# Nanobody swaps against 4a-hydroxytetrahydrobiopterin dehydratase

The target is 4a-hydroxytetrahydrobiopterin dehydratase from Candidatus Kaiserbacteria, or possibly one domain of it.

Target sequence: MKKKLSKKELDNELRSLTHSWKFNTAHTSITLTFDHIGYIDALILVSKLVVYAEVHQQSPIITLNRDKIKISILALDKVGLTKEIFNFARLIDRLPLSTVTKRR

Starting nanobody, numbered sequentially along the chain: QVQLQESGGGLVAAGGSLRLSCAASGNTSSIVWMGWYRQAPGKERELVASIIIGGIPAYADSVKGRFTISRDNAKNTVYLAMASLKPEDTAVYYCAAWVSSSGTITFDFGSPYRYWGQGTQVTVSS

Backbone model:
Amino acid sequence: MKKKLSKKELDNELRSLTHSWKFNTAHTSITLTFDHIGYIDALILVSKLVVYAEVHQQSPIITLNRDKIKISILALDKVGLTKEIFNFARLIDRLPLSTVTKRR
Amino acid sequence: QVQLQESGGGLVAAGGSLRLSCAASGNTSSIVWMGWYRQAPGKERELVASIIIGGIPAYADSVKGRFTISRDNAKNTVYLAMASLKPEDTAVYYCAAWVSSSGTITFDFGSPYRYWGQGTQVTVSS
Repeated sequence: MKKKLSKKELDNELRSLTHSWKFNTAHTSITLTFDHIGYIDALILVSKLVVYAEVHQQSPIITLNRDKIKISILALDKVGLTKEIFNFARLIDRLPLSTVTKRR
Repeated sequence: QVQLQESGGGLVAAGGSLRLSCAASGNTSSIVWMGWYRQAPGKERELVASIIIGGIPAYADSVKGRFTISRDNAKNTVYLAMASLKPEDTAVYYCAAWVSSSGTITFDFGSPYRYWGQGTQVTVSS
């Protein structure tokens, strides 16, 4: 059952993430950006993210621009950001991304 | 602006093999991702395998080691080689493609930029 998270709960959920996810101003999305990633490594990461999104029934927006990957997960209903969205972000955090992010 | 046509489906005995093809036409230079989905009667459509520009494949766990996706860029065709088929693989198989209109590749899962073929039936008999 989806429950609206309080501001304290949202802050705790974001703090639980291991990469540098950030809220937008309205707290209706979280975004993670990887900079200085090699093009082939970026394609590998996006390929895995597409499968993860499909399997977990999530609707992220994933943008690849030369050496940058941006992953945004948006609240799609009036409940706002839910626990399920943060669970999906935690799955992304567990991807073996250390090689692609070691410079930043 | 992209049309996709699947072929290669049919009836096969368990343990057998099939190779599906998906021919793309239209504005094929804009395609950044192609994949195979399947839908069995009474079930949700599920991703089976995908291939992004640059040729990197990905697979659902249920087909890993049995299915292989590949792409022939000269023919704008994607293939799904299916081996060790099981009755559980019985489904309509759909080809799908995402397109991008810019130098930025964007995968928006709520976007209408994903194109679908009409599907091809695969039936695996026990």

All structures and outcomes here are computed rather than measured, so real binding may differ.

## I52V

The I52V mutant is neither a better nor a poorer predicted binder than the starting design. In CDR2, I52 rests against L43 and V46 on a target helix. Valine, one carbon shorter, keeps L43 but no longer reaches V46, a loss that seems to cost little. The starting design remains the incumbent, the design to beat.

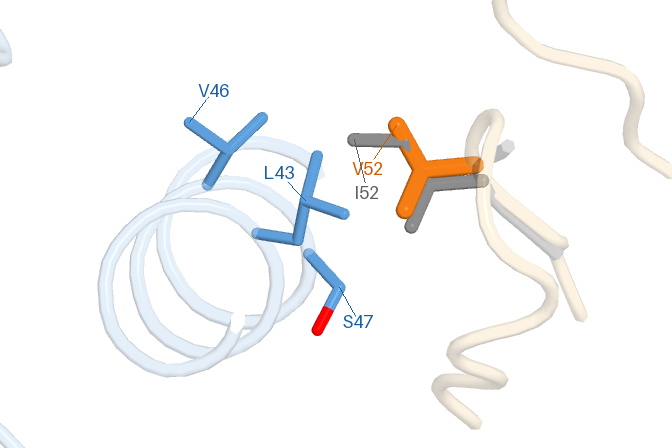
Close-up of I52V near target L43, V46 and S47, with the old side chain in gray, the new one in orange and target residues in blue. Dashes in these pictures mark polar contacts in a single prediction; the text goes by what most predictions agree on, which may be fewer bonds.

## I53V + F109I

Together, I53V + F109I give a far poorer predicted binder, and neither swap is kept. In the incumbent, I53 of CDR2 only grazes target L43, whereas F109 of CDR3 lies against target V50, A53, E54, S59 and P60, where the helix gives way to a loop. The mutant cannot be placed reliably on the target. Losing the broad phenyl ring is the likelier cause, though this pair does not separate the swaps.

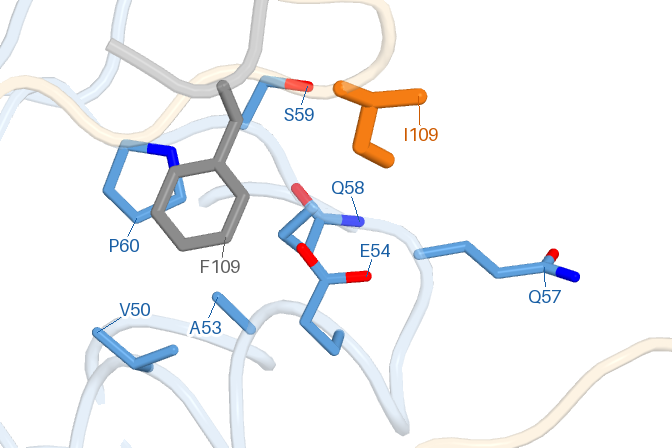
Close-up of F109I with target V50, A53, E54, Q57, Q58, S59 and P60.

## F107S + D108E

F107S + D108E makes a much poorer predicted binder and is dropped. In CDR3, F107 touches target V46, V50 and I62, and its backbone hydrogen-bonds to that of I62, on a target strand. Its neighbor D108 leans on target I61. Serine strips away a hydrophobic side chain, and glutamate lengthens the acidic one beside it. The mutant has no dependable pose, and either change could be responsible.

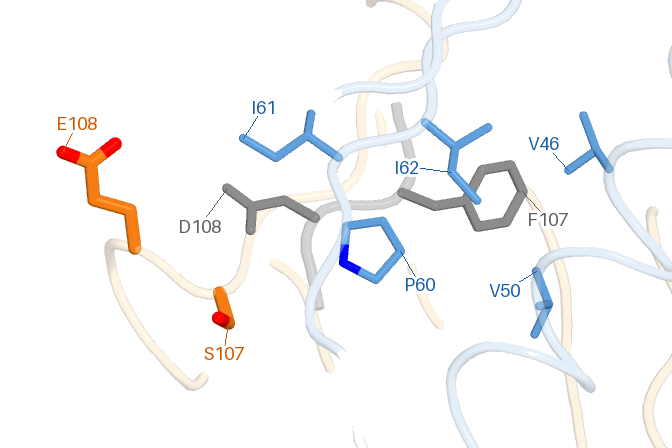
F107S + D108E overlaid on the earlier design's pose, with target V46, V50, P60, I61 and I62.

## I52M

With I52M, the nanobody is a better predicted binder. Methionine touches target L43 and V46 just as isoleucine does, so the contacts alone do not explain the gain. Its longer, unbranched and flexible side chain may settle more comfortably against this hydrophobic part of the helix. This mutant becomes the incumbent.

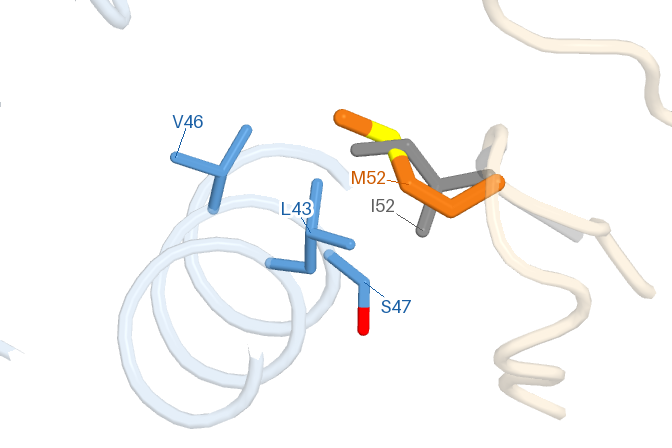
Close-up of I52M with target L43, V46 and S47.

## I53A + T104Q + D108G

The triple mutant I53A + T104Q + D108G is a far poorer predicted binder than the incumbent. Before the swaps, I53 brushes target Y39 and L43, T104 of CDR3 rests on target N65 and hydrogen-bonds to it, and D108 lies against target I61. Afterwards, the binding mode is uncertain. Glutamine may be too long to reproduce threonine's bond, and glycine may loosen CDR3, but the blame cannot be assigned. All three swaps are discarded.

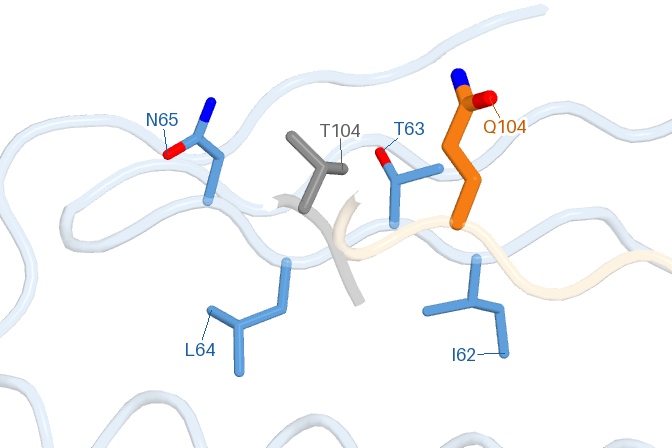
T104Q overlaid on the earlier design's pose, with target I62, T63, L64 and N65.

## I53S

On its own, I53S yields a poorer predicted binder and is not adopted. The light touch of I53 on target Y39 and L43 disappears, and the small, polar serine makes no consistent contact in its place. In this background, isoleucine may add a little hydrophobic cover at the rim of the interface or help to shape CDR2.

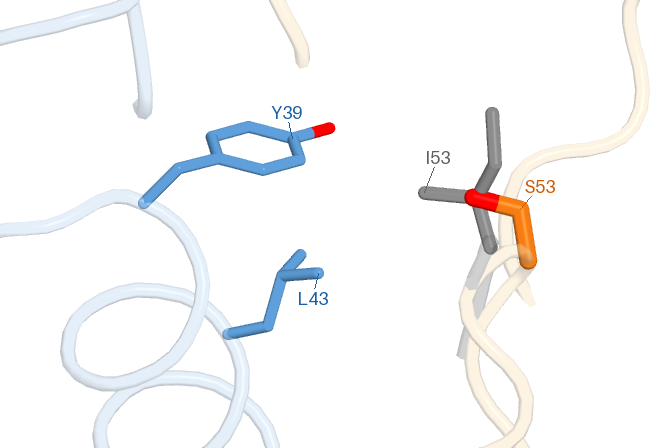
Close-up of I53S with target Y39 and L43.

## T106V + F107Y + F109N

Combining T106V + F107Y + F109N produces a much poorer predicted binder. T106 in CDR3 sits against target T63, while valine only skims I62 and T63. Y107 keeps the backbone bond to target I62 and the contact with V50, gives up V46, lies against P60 and I62, and adds a hydrogen bond to E54. N109 loses the ring's packing and merely brushes target E54, Q58 and S59.

The new hydrogen bond does not rescue the mutant, plausibly because a small amide cannot cover the surface that F109 does. The incumbent stands.

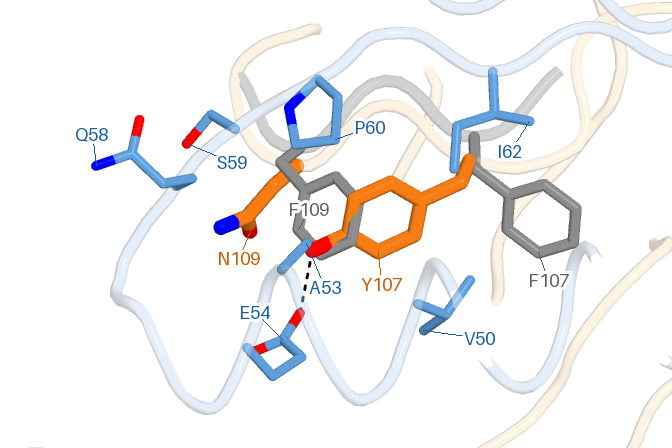
Close-up of F107Y + F109N with target V50, A53, E54, Q58, S59, P60 and I62.

## T106Y

T106Y leaves the nanobody a poorer predicted binder, so threonine stays. The contact moves along the target strand, from T63 with threonine to I61 with tyrosine. A compact, beta-branched residue may suit this extended stretch of CDR3 better than a large ring does.

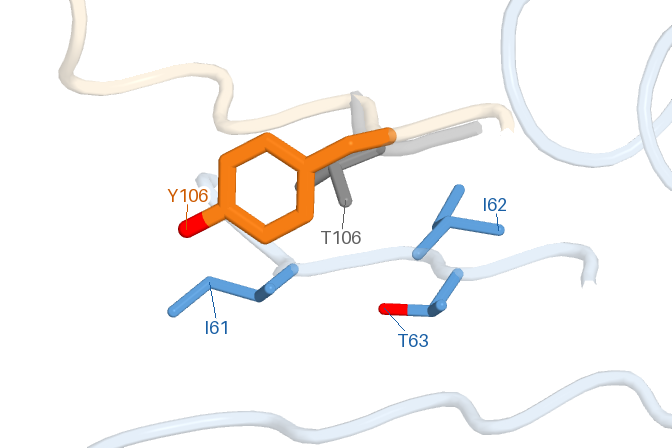
Close-up of T106Y with target I61, I62 and T63.

## I105Y

The I105Y mutant is a poorer predicted binder and is set aside. Both isoleucine and tyrosine at this CDR3 position lie against target L64 and share a backbone hydrogen bond with it, so the contacts leave the decline unexplained. Isoleucine's preference for strand geometry is one possible reason.

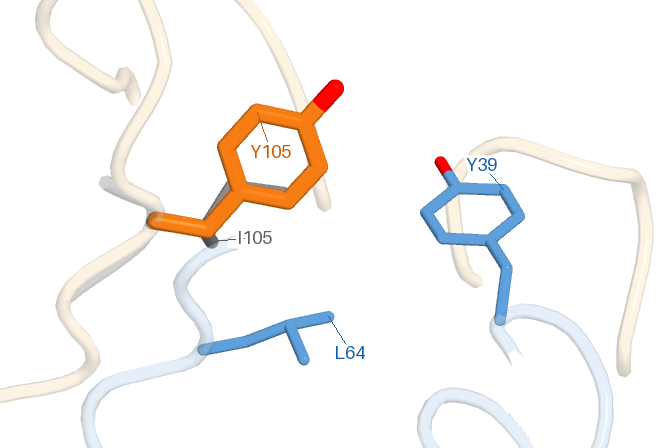
Close-up of I105Y with target Y39 and L64.

## R114H

Swapping in R114H gives a far poorer predicted binder. R114, late in CDR3, forms a salt bridge with target E54, and with histidine there the complex has no reliable pose. Histidine is shorter and mostly uncharged at neutral pH, so it probably cannot stand in as the glutamate's partner. Arginine is retained.

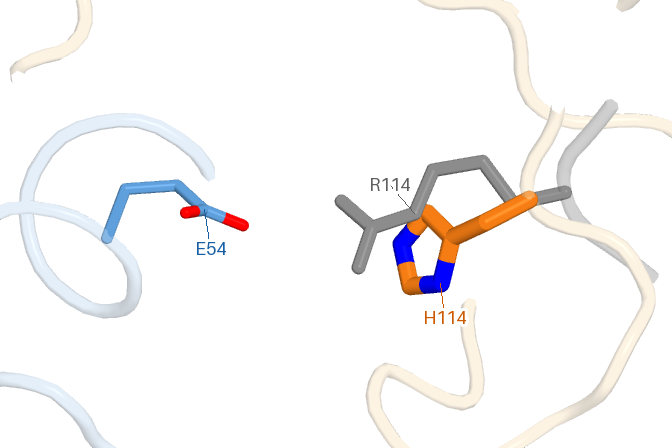
Close-up of R114H with target E54.

## A58R + F107Y + F109Y

A58R + F107Y + F109Y is a much poorer predicted binder than the incumbent. A58 in CDR2 lightly touches target S47 and V51, F107 covers V46 and V50, and F109 fills the site around target A53 and P60. All three side chains grow and become more polar, and no trustworthy arrangement with the target emerges. Crowding or a buried hydroxyl could be at fault, but no swap is tested separately here. None is carried forward.

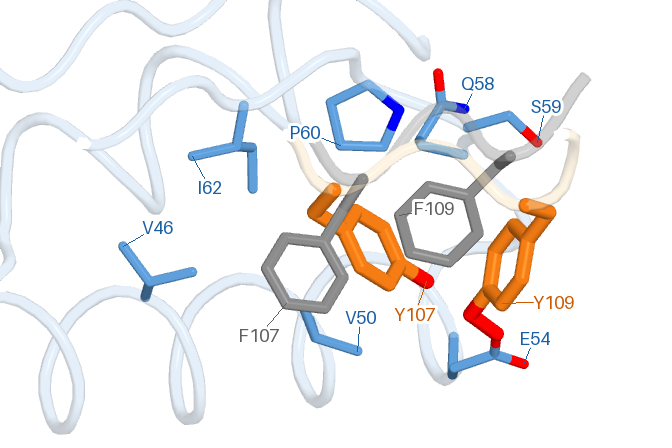
Close-up of F107Y + F109Y with target V46, V50, E54, Q58, S59, P60 and I62.

## F109I

F109I alone makes a far poorer predicted binder and is rejected. Where phenylalanine spans target V50, A53, E54, S59 and P60, isoleucine leaves the nanobody without a well-defined pose. This swap is therefore enough to account for the earlier result with I53V + F109I. Hydrophobicity by itself appears insufficient, and the site probably needs the ring's size and flat shape.

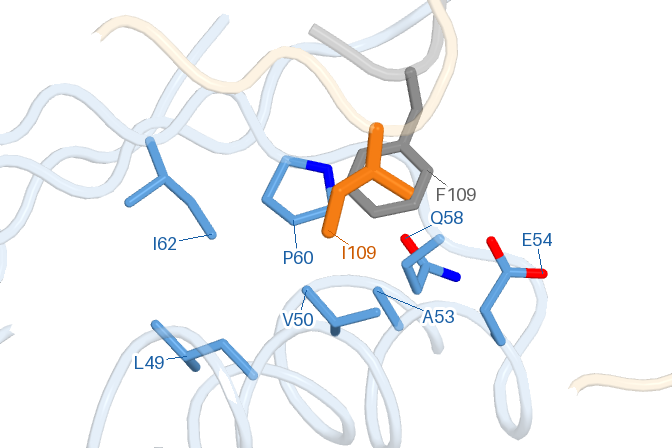
Close-up of F109I with target L49, V50, A53, E54, Q58, P60 and I62.

## R114A

With R114A, the design is a much poorer predicted binder. Alanine cannot form the salt bridge to target E54, and the nanobody's placement becomes uncertain, as it does with histidine. The two mutants together suggest that a long, positively charged side chain is needed here. The incumbent keeps R114.

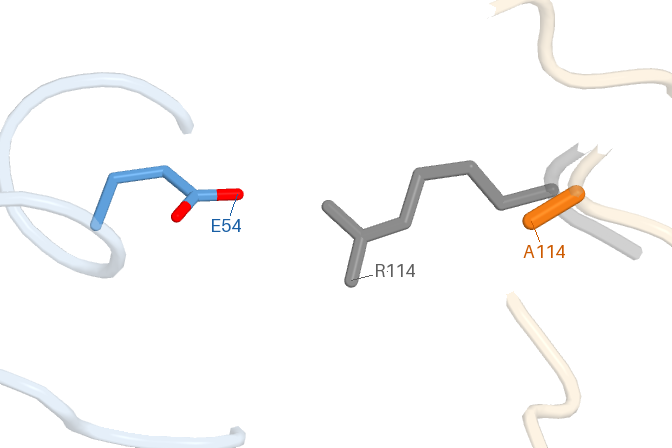
R114A overlaid on the earlier design's pose, with target E54.

## I56P

I56P results in a poorer predicted binder and is not kept. Proline at this CDR2 position still meets target L43 and I44, as isoleucine does, so no lost partner accounts for the result. Its ring restricts the backbone and removes an amide hydrogen, which may strain the loop.

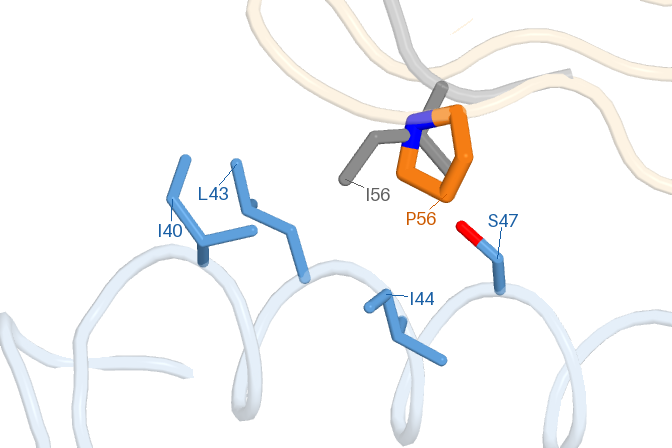
Close-up of I56P with target I40, L43, I44 and S47.

## F107I + G110N

The F107I + G110N mutant is a better predicted binder. I107 gives up phenylalanine's contacts with target V46 and V50 but preserves the backbone bond to I62. Next to the F109 site in CDR3, G110 has no consistent contact, whereas N110 hydrogen-bonds to the backbone of target S59.

The gain could come from that bond, from isoleucine's liking for strand geometry, or from both. Either way, an aromatic ring at 107 is dispensable in this combination. Both swaps enter the incumbent.

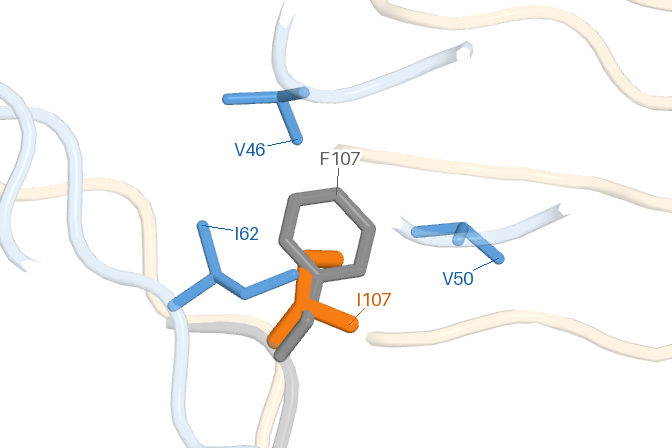
Close-up of F107I with target V46, V50 and I62.

## I53S + P57I + A58N

Changing CDR2 by I53S + P57I + A58N gives a better predicted binder. A58 only skims target S47 and V51, while N58 hydrogen-bonds to S47 and sits firmly against V51. S53 grazes target L43 and loses isoleucine's faint contact with Y39. Neither proline nor isoleucine at 57 contacts the target consistently.

Asparagine pairing with the serine hydroxyl is the most visible explanation, although replacing proline could also relax the loop. Since I53S is unfavorable alone in an earlier background, it may be a passenger here or depend on its new neighbors. All three swaps join the incumbent.

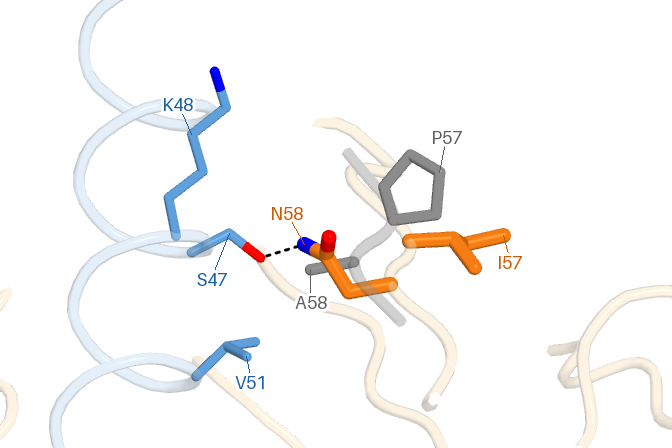
Close-up of P57I + A58N with target S47, K48 and V51.

## T106N + F109G

T106N + F109G turns the incumbent into a far poorer predicted binder and is discarded. By now T106 only brushes target I61, I62 and T63, while F109 keeps its broad packing and also makes a backbone hydrogen bond with target P60. The mutant has no credible pose. Removing the whole ring is the probable cause, in line with F109I, though T106N may contribute.

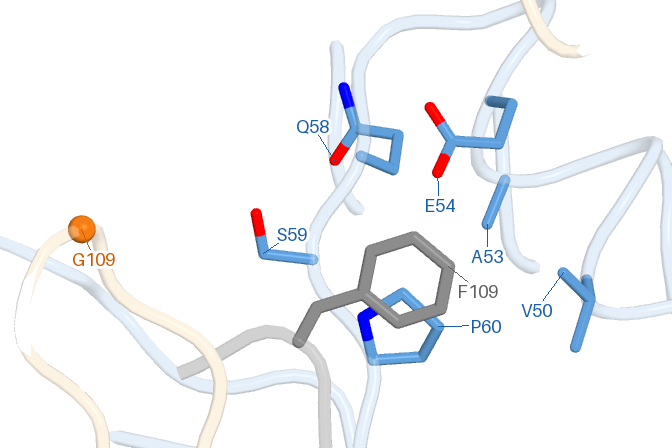
F109G overlaid on the earlier design's pose, with target V50, A53, E54, Q58, S59 and P60.

## The resulting design

The best design overall carries I52M + I53S + P57I + A58N + F107I + G110N. It is a far better predicted binder than the starting nanobody, and its interface is modelled with confidence.

Final sequence: QVQLQESGGGLVAAGGSLRLSCAASGNTSSIVWMGWYRQAPGKERELVASIMSGGIINYADSVKGRFTISRDNAKNTVYLAMASLKPEDTAVYYCAAWVSSSGTITIDFNSPYRYWGQGTQVTVSS

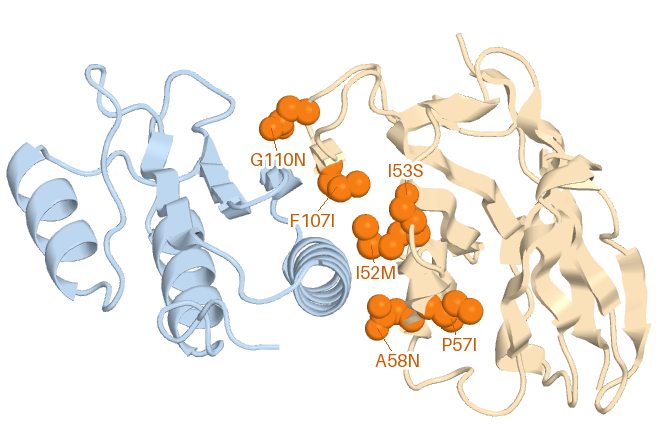
The whole final complex, with the target in pale blue, the binder in pale orange and side chains that differ from the start as orange spheres.

## What this target wants from a binder

The predictions most clearly favor phenylalanine at binder position 109, covering target V50, A53, E54, S59 and P60, and arginine at 114, paired with target E54. Every mutant that replaces either is a far poorer predicted binder. Binder Y37 also hydrogen-bonds to E54, L47 rests against it, and W33 and W98 meet target V50, though these positions are untested.

Along the target strand, the predictions favor an extended CDR3, with backbone bonds from binder I105 to target L64 and from I107 to I62. The favored design has beta-branched side chains from 104 to 107, with D108 against target I61. N110 arrives together with I107, but its bond to target S59 is not among the final design's main contacts.

Along the target helix, the predictions favor aliphatic side chains in CDR2: methionine at 52 against target L43, V46 and S47, and isoleucine at 56 against L43 and I44. Asparagine at 58 supplies a polar partner for target S47, though its benefit is seen only alongside other swaps.

The predictions argue against losing the ring at 109 or the charge at 114, against tyrosine at 105 or 106, against proline at 56, and against serine at 53 as a lone swap.